# Swaps in a nanobody against an actinomycete single-stranded DNA-binding protein

The site on this actinomycete single-stranded DNA-binding protein posed a mixed chemical problem. Its strands and loops set aromatic rings and threonines among lysines and acidic groups, so a binder had to cover greasy patches while accommodating charges of both signs. The structures and outcomes below all came from computation, and no binding was measured.

Target sequence: MSNPFNNGTIVGNAAREPKIFEHANGGATVKLNVYARNTFKNKSTGKVESEIVELTGYVADAKNLGVFGCIGAGDRVAVSYSLKTDNYTDKDGNKHYPLVARIDTVQLIDSKKESEARAARRENSADNAAANDSEEVPF

Starting nanobody: QVQLVESGGGLVQPGGSLRLSCAASRSLSDFFYVGWYRQAPGKERESVASHARYFSPVYADSVKGRFTISRDNAKNTVYLQMNSLKPEDTAVYYCTTAEDDDPRLSWGQGTQVTVSS

Co-folded model of the target and the binder:
Amino acid sequence: MSNPFNNGTIVGNAAREPKIFEHANGGATVKLNVYARNTFKNKSTGKVESEIVELTGYVADAKNLGVFGCIGAGDRVAVSYSLKTDNYTDKDGNKHYPLVARIDTVQLIDSKKESEARAARRENSADNAAANDSEEVPF
Amino acid sequence: QVQLVESGGGLVQPGGSLRLSCAASRSLSDFFYVGWYRQAPGKERESVASHARYFSPVYADSVKGRFTISRDNAKNTVYLQMNSLKPEDTAVYYCTTAEDDDPRLSWGQGTQVTVSS
């Protein structure tokens, strides 16, 4: 447990592979979006919908991504995070105080075999994009 | 697509200061990542300063404490304040950006900085 005063866990499915933004010090910022399922059904559709949650993290060595390098679209992940504030002033001079979920740890719940199988289905779906992709959440 | 136009380069004496500007053709709020790279003659391009949304800026060791990256959202402009300039800072400086979902960098044309007596 990294911080007993400020921690949370989200379990869900990665929207895509993590995006990696490299820095001058050899590290990288990692962006991971996770679909987290709601506890209620949408009455119009009869389906439990998901919220997309953006989490950001950091790796000290962009050439050694660890688990982040293994995550693909639809993979089941468990993320331990902390809430941070990232204050900024927008183009109109208005000040904002958004909460940001900072990744502390990530675990890939799916096996490598399951992740690879899902990646193969995603490629096939992209090749036949007219079929079925609009009916479901990406997992 | 974004167009990035750098300005503010020039000739400066050692110990001097310059502020580079990078005007973007789109709102800076569209970009998760902004950065500055440089390339000296005969050398590979190197990252000098970068800022990913929600994190503190990151600097190369060679410029830390002397250079500062910043933004002005109202002017749609990224800056690099360069203080205590040294001859080894002589290079073409490039502004870079990346969108939220695409880490591929967009690049400006570059602006020359020459630090010499």

Numbering runs sequentially along each chain, without an antibody scheme, and residues are the nanobody's unless marked as the target's. Each variant was made from, and compared with, the current lead, meaning the best design up to that point.

## p.Ser27Asp + p.Tyr33Leu

These CDR1 swaps increased predicted affinity, and the variant became the current lead. Ser27 had no steady contact, whereas Asp27 lay against target Lys91, a plausible partner for an acid. Tyr33 had packed on target Phe21 and His23 and hydrogen-bonded to the target's Glu22 backbone, but Leu33 only grazed them. Ser50 also traded its hydrogen bond with target His23 for one with the target's Ala24 backbone. Neither swap could be credited alone.

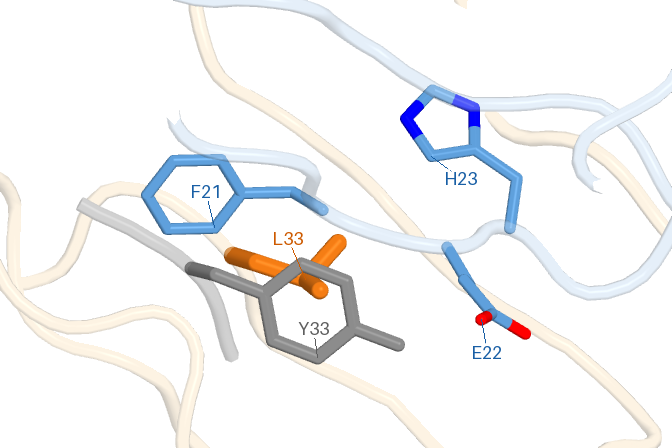
The p.Tyr33Leu swap beside target Phe21, Glu22 and His23, with the old side chain gray, the new one orange and target residues blue. In every panel, a dashed line is a polar contact in that particular model; a bond that most other predictions lack is treated as absent in the text.

## p.Glu99Asp

This variant was inferior by the score and was dropped. Both acids at this CDR3 position merely brushed target Phe21, so the contacts did not explain the decline.

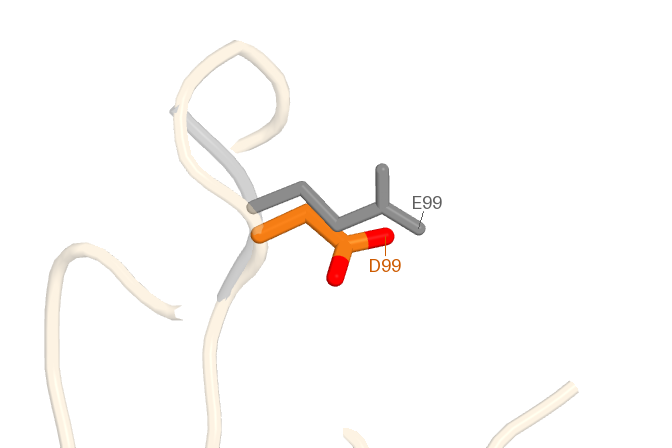
The p.Glu99Asp swap, with no target residue near enough to draw.

## p.Asp27Gln + p.Asp100Glu

Predicted affinity fell sharply, and the pair was discarded. The model could not place the variant reliably. In the current lead, Asp27 touched target Lys91, while Asp100 in CDR3 held target Lys31 through a salt bridge and a backbone hydrogen bond. Neutralizing one acid or lengthening the other may have upset these lysine contacts.

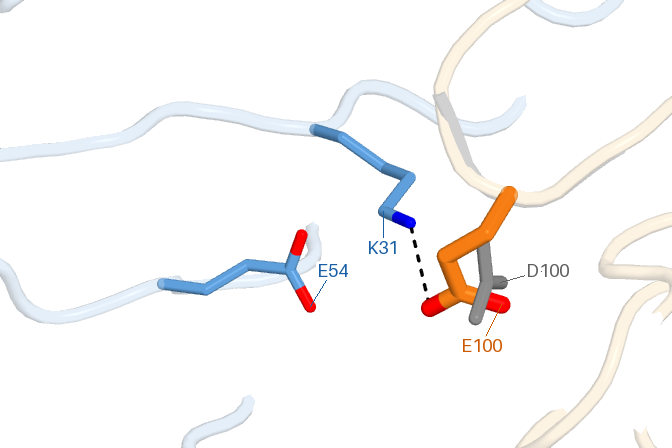
The p.Asp100Glu swap with target Lys31 and Glu54.

## p.Arg53Gln + p.Tyr54Pro

With these CDR2 swaps, the nanobody was predicted to bind far more weakly, and the current lead stood. No dependable binding geometry emerged. Arg53 had only skimmed target Asp86, while Tyr54 had packed on target Asp86 and Val100. Proline restricts the backbone and may have distorted the loop, although the lost positive charge could also have mattered.

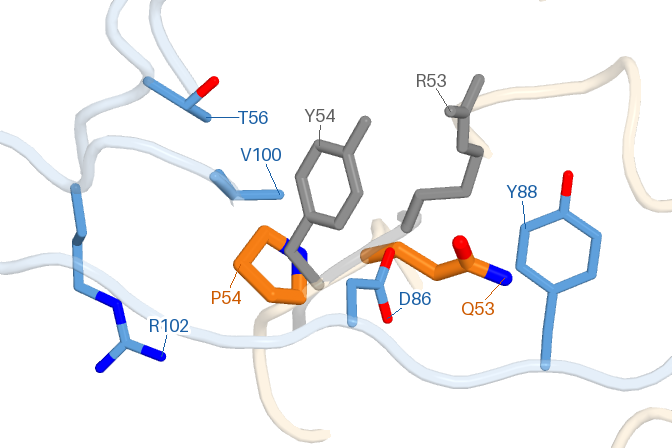
The p.Arg53Gln + p.Tyr54Pro swaps with target Thr56, Asp86, Tyr88, Val100 and Arg102.

## p.Tyr59His

This variant was superior by the score and took over as the current lead. Either ring at this CDR2 position made only glancing contact with target Ala24 and Asn25, leaving the gain unexplained.

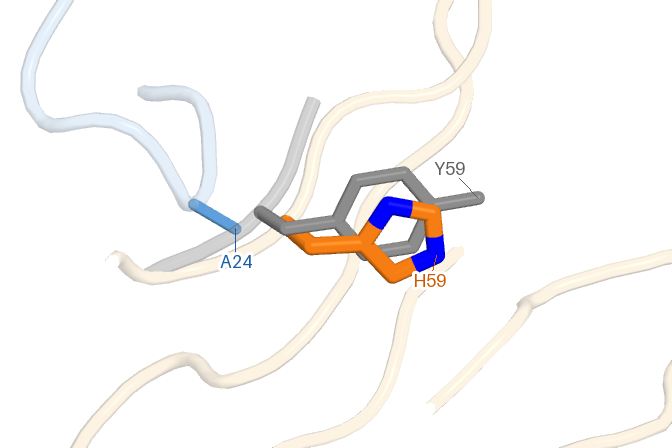
The p.Tyr59His swap near target Ala24.

## p.Phe55Gln + p.Asp102Trp

The pair caused a large decrease in predicted affinity and was not kept. Phe55 in CDR2 had covered target Thr29, Thr56, Tyr58 and Arg102, whereas Gln55 offered just a hydrogen bond to target Thr29. In CDR3, Trp102 hardly reached target Phe21, like the aspartate before it. Asp101 gained a salt bridge with target Lys19, but that was not enough. Lost aromatic packing was the likelier cause, though it was not isolated.

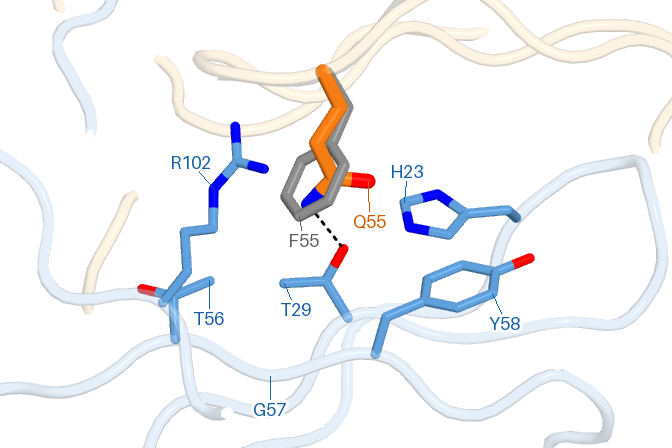
The p.Phe55Gln swap with target His23, Thr29, Thr56, Gly57, Tyr58 and Arg102.

## p.Leu33Met + p.Val58Ala

This variant was predicted to bind more tightly and became the current lead. Where Leu33 had made marginal contact, Met33 packed on target Phe21 and His23, perhaps because its flexible, unbranched chain reached the rings more easily. In CDR2, Val58 had touched target His23, Ala24 and Asn25, and Ala58 retained only the last. Framework Asn76 also settled against target Lys91. The share due to each swap remained unknown.

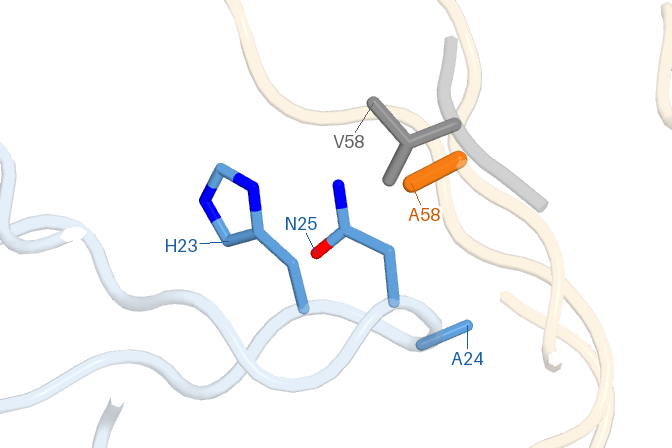
The p.Val58Ala swap with target His23, Ala24 and Asn25.

## p.Asp27Asn + p.Ala58Tyr

The result was far inferior by the score, and both swaps were dropped. The predicted arrangement of the complex became uncertain. Asp27 had packed on target Asp90 and Lys91 and hydrogen-bonded to that lysine's backbone, while Ala58 had rested on target Asn25. Tyrosine may have crowded the target's loop, or asparagine may have lacked a useful charge.

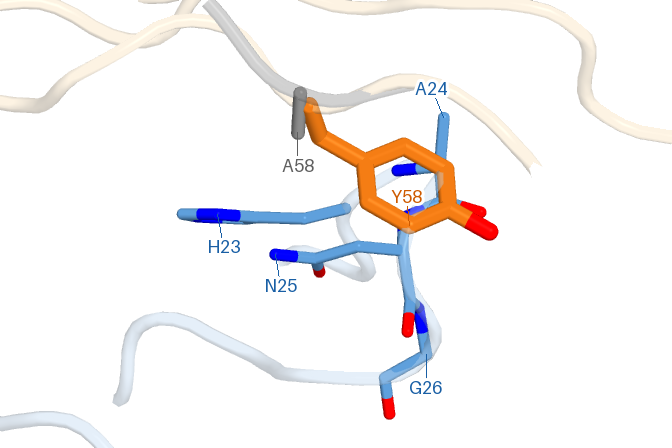
The p.Ala58Tyr swap, overlaid on the earlier design's pose, with target His23, Ala24, Asn25 and Gly26.

## p.Asp27Glu

Predicted affinity was essentially unchanged, so Asp27 stayed. Glu27 still packed on target Lys91 but lacked the backbone hydrogen bond, and its charge sat near target Asp92 instead of Asp90. Asn76 lost its contact with target Lys91. Either acid seemed acceptable here, despite a like-charged neighbor.

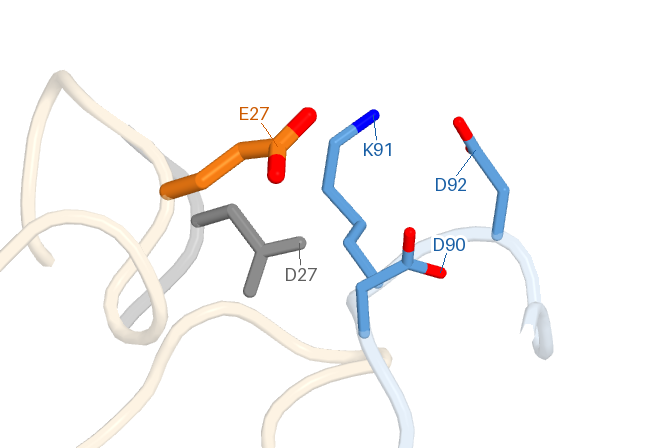
The p.Asp27Glu swap with target Asp90, Lys91 and Asp92.

## p.Ser50Leu

This single CDR2 swap was predicted to weaken binding greatly and was rejected. The hydrogen bond from Ser50 to the target's Ala24 backbone gave way to leucine packing on target His23 and Ala24. Met33 also lost target His23, and Ser29 lost target Asp90. The position appeared to suit a small hydrogen-bonding group better than nonpolar bulk.

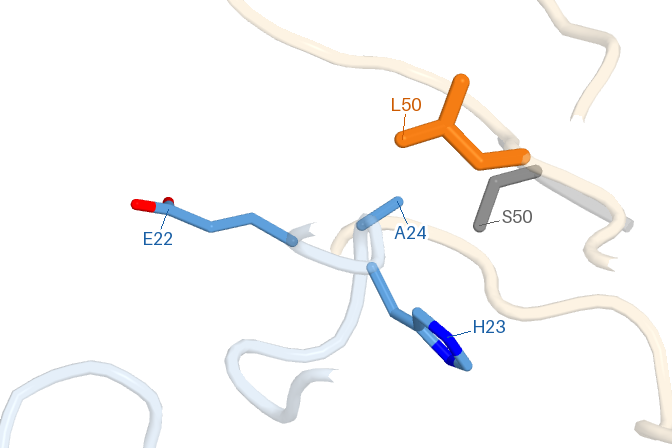
The p.Ser50Leu swap with target Glu22, His23 and Ala24.

## p.Ser29Leu + p.Tyr54Leu

The variant was about level by the score and did not replace the current lead. Each leucine kept its predecessor's partners: target Tyr88 and Asp90 for position 29 in CDR1, and target Thr56, Asp86 and Val100 for position 54. Framework Asn73 lost its hydrogen bond to the target's Thr89 backbone, and Met33 lost target His23. Position 54 apparently could pack without a ring, unless the swaps offset each other.

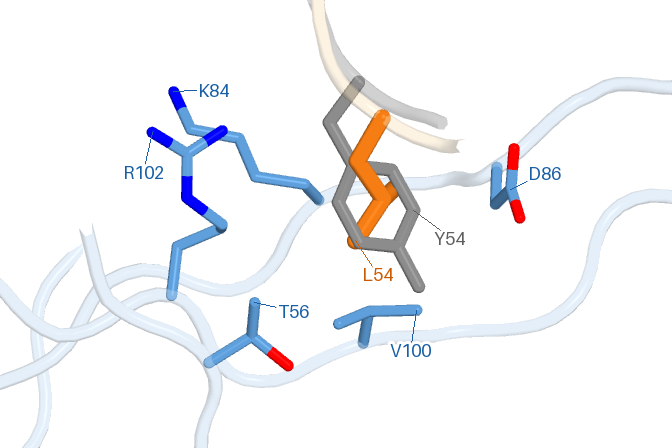
The p.Tyr54Leu swap with target Thr56, Lys84, Asp86, Val100 and Arg102.

## p.Phe32Leu + p.Arg53Asn

Predicted affinity dropped steeply, and neither swap was carried forward. The model found no convincing fit. Phe32 in CDR1 had spanned target Phe21, Thr29 and Lys31, a patch that leucine might cover poorly. Arg53 had packed on target Asp86, and since both variants that replaced it fared badly, its loss was equally suspect.

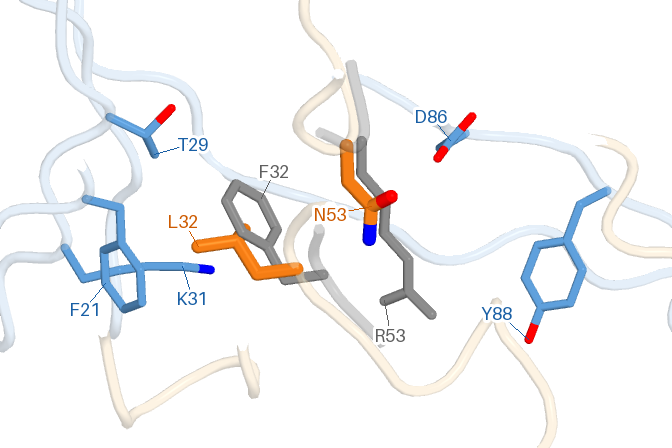
The p.Phe32Leu + p.Arg53Asn swaps with target Phe21, Thr29, Lys31, Asp86 and Tyr88.

## p.Ser50Lys + p.Phe55Trp

This variant was predicted to bind much more weakly and was set aside. Its position on the target was poorly defined. Lysine removed the serine that bonded to the target's Ala24 backbone and, like leucine, added bulk. Tryptophan may also have been too large where Phe55 met target His23, Thr29 and Tyr58.

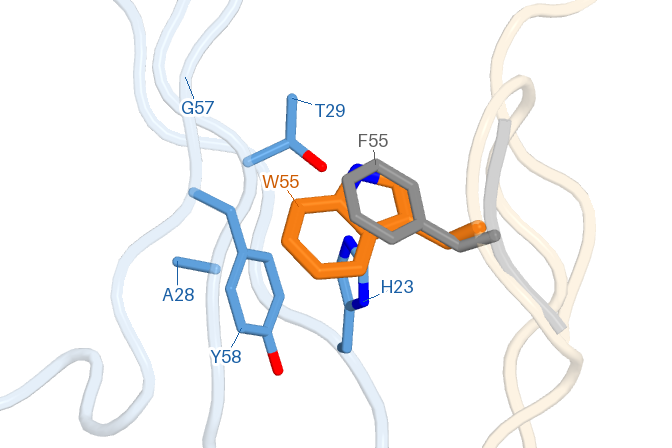
The p.Phe55Trp swap, overlaid on the earlier design's pose, with target His23, Ala28, Thr29, Gly57 and Tyr58.

## p.Pro103Arg

Predicted affinity decreased, so this CDR3 proline was retained. It had lain along target Lys19, Ile20 and Phe21, whereas arginine touched only the phenylalanine. Met33 lost target His23, and Asn76 lost target Lys91. A compact, rigid ring probably suited this strand better than a long cation near a lysine.

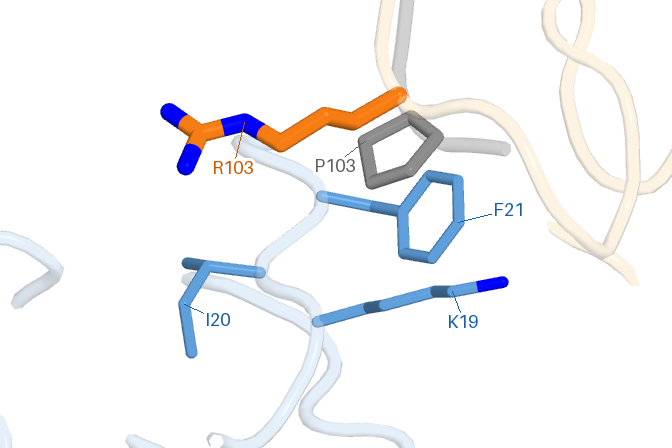
The p.Pro103Arg swap with target Lys19, Ile20 and Phe21.

## p.Glu99Asp

Repeated on the current lead, this swap left predicted affinity about the same and was not adopted. Both acids again only brushed target Phe21, although Ser29 and Asn76 lost contacts with the target's Asp90–Lys91 segment. The earlier penalty may have depended on the surrounding sequence.

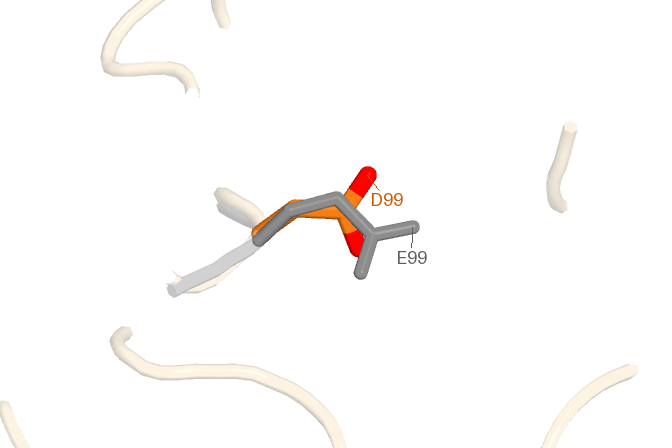
The p.Glu99Asp swap, with no target residue within drawing range.

## p.Ser29Ile

The score showed no real difference, and Ser29 remained. Isoleucine kept target Tyr88 but not target Asp90, while Met33 and Asn76 lost target His23 and Lys91, respectively. As with leucine, a greasier side chain here brought no evident benefit.

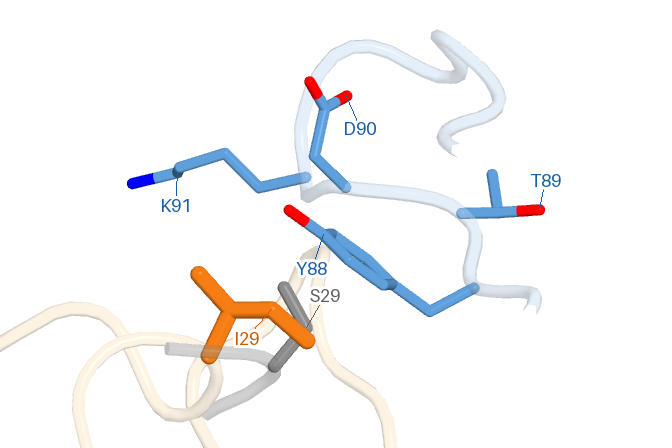
The p.Ser29Ile swap with target Tyr88, Thr89, Asp90 and Lys91.

## The final design

The best design carried p.Ser27Asp + p.Tyr33Met + p.Val58Ala + p.Tyr59His. It was far superior to the start by the score, and its interface was predicted with moderate confidence.

Final sequence: QVQLVESGGGLVQPGGSLRLSCAASRDLSDFFMVGWYRQAPGKERESVASHARYFSPAHADSVKGRFTISRDNAKNTVYLQMNSLKPEDTAVYYCTTAEDDDPRLSWGQGTQVTVSS

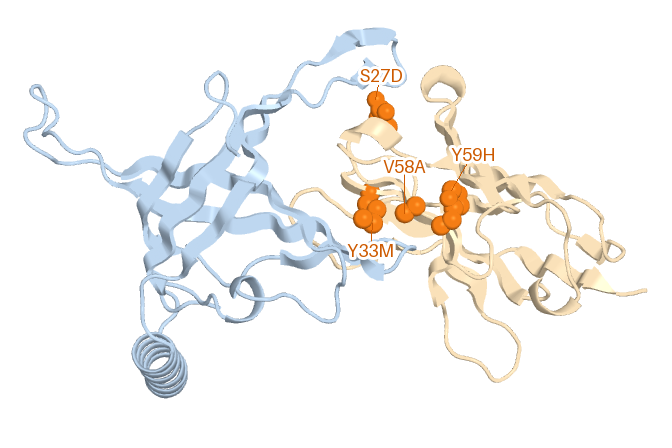
The final complex, with the target pale blue, the nanobody pale orange and side chains differing from the start as orange spheres.

## What the target wanted

The predictions favored nonpolar cover over the target's strands: Phe32, Met33 and Pro103 around target Phe21, Phe55 against target Thr29 and Tyr58, and tyrosine or possibly leucine at 54. They also favored a small hydrogen-bonding Ser50 at the target's Ala24 backbone, a small residue at 58 and, for unclear reasons, histidine at 59. The preferred charges were an acid at 27 near target Lys91, Asp100 at target Lys31 and Arg53 beside target Asp86. Position 29 was tolerant.

The clearest things to avoid were bulk at 50 and arginine at 103. Proline at 54, tyrosine at 58, neutral amides at 27 or 53, glutamate at 100 and replacement of Phe32 or Phe55 were also disfavored, though each was seen only alongside another swap.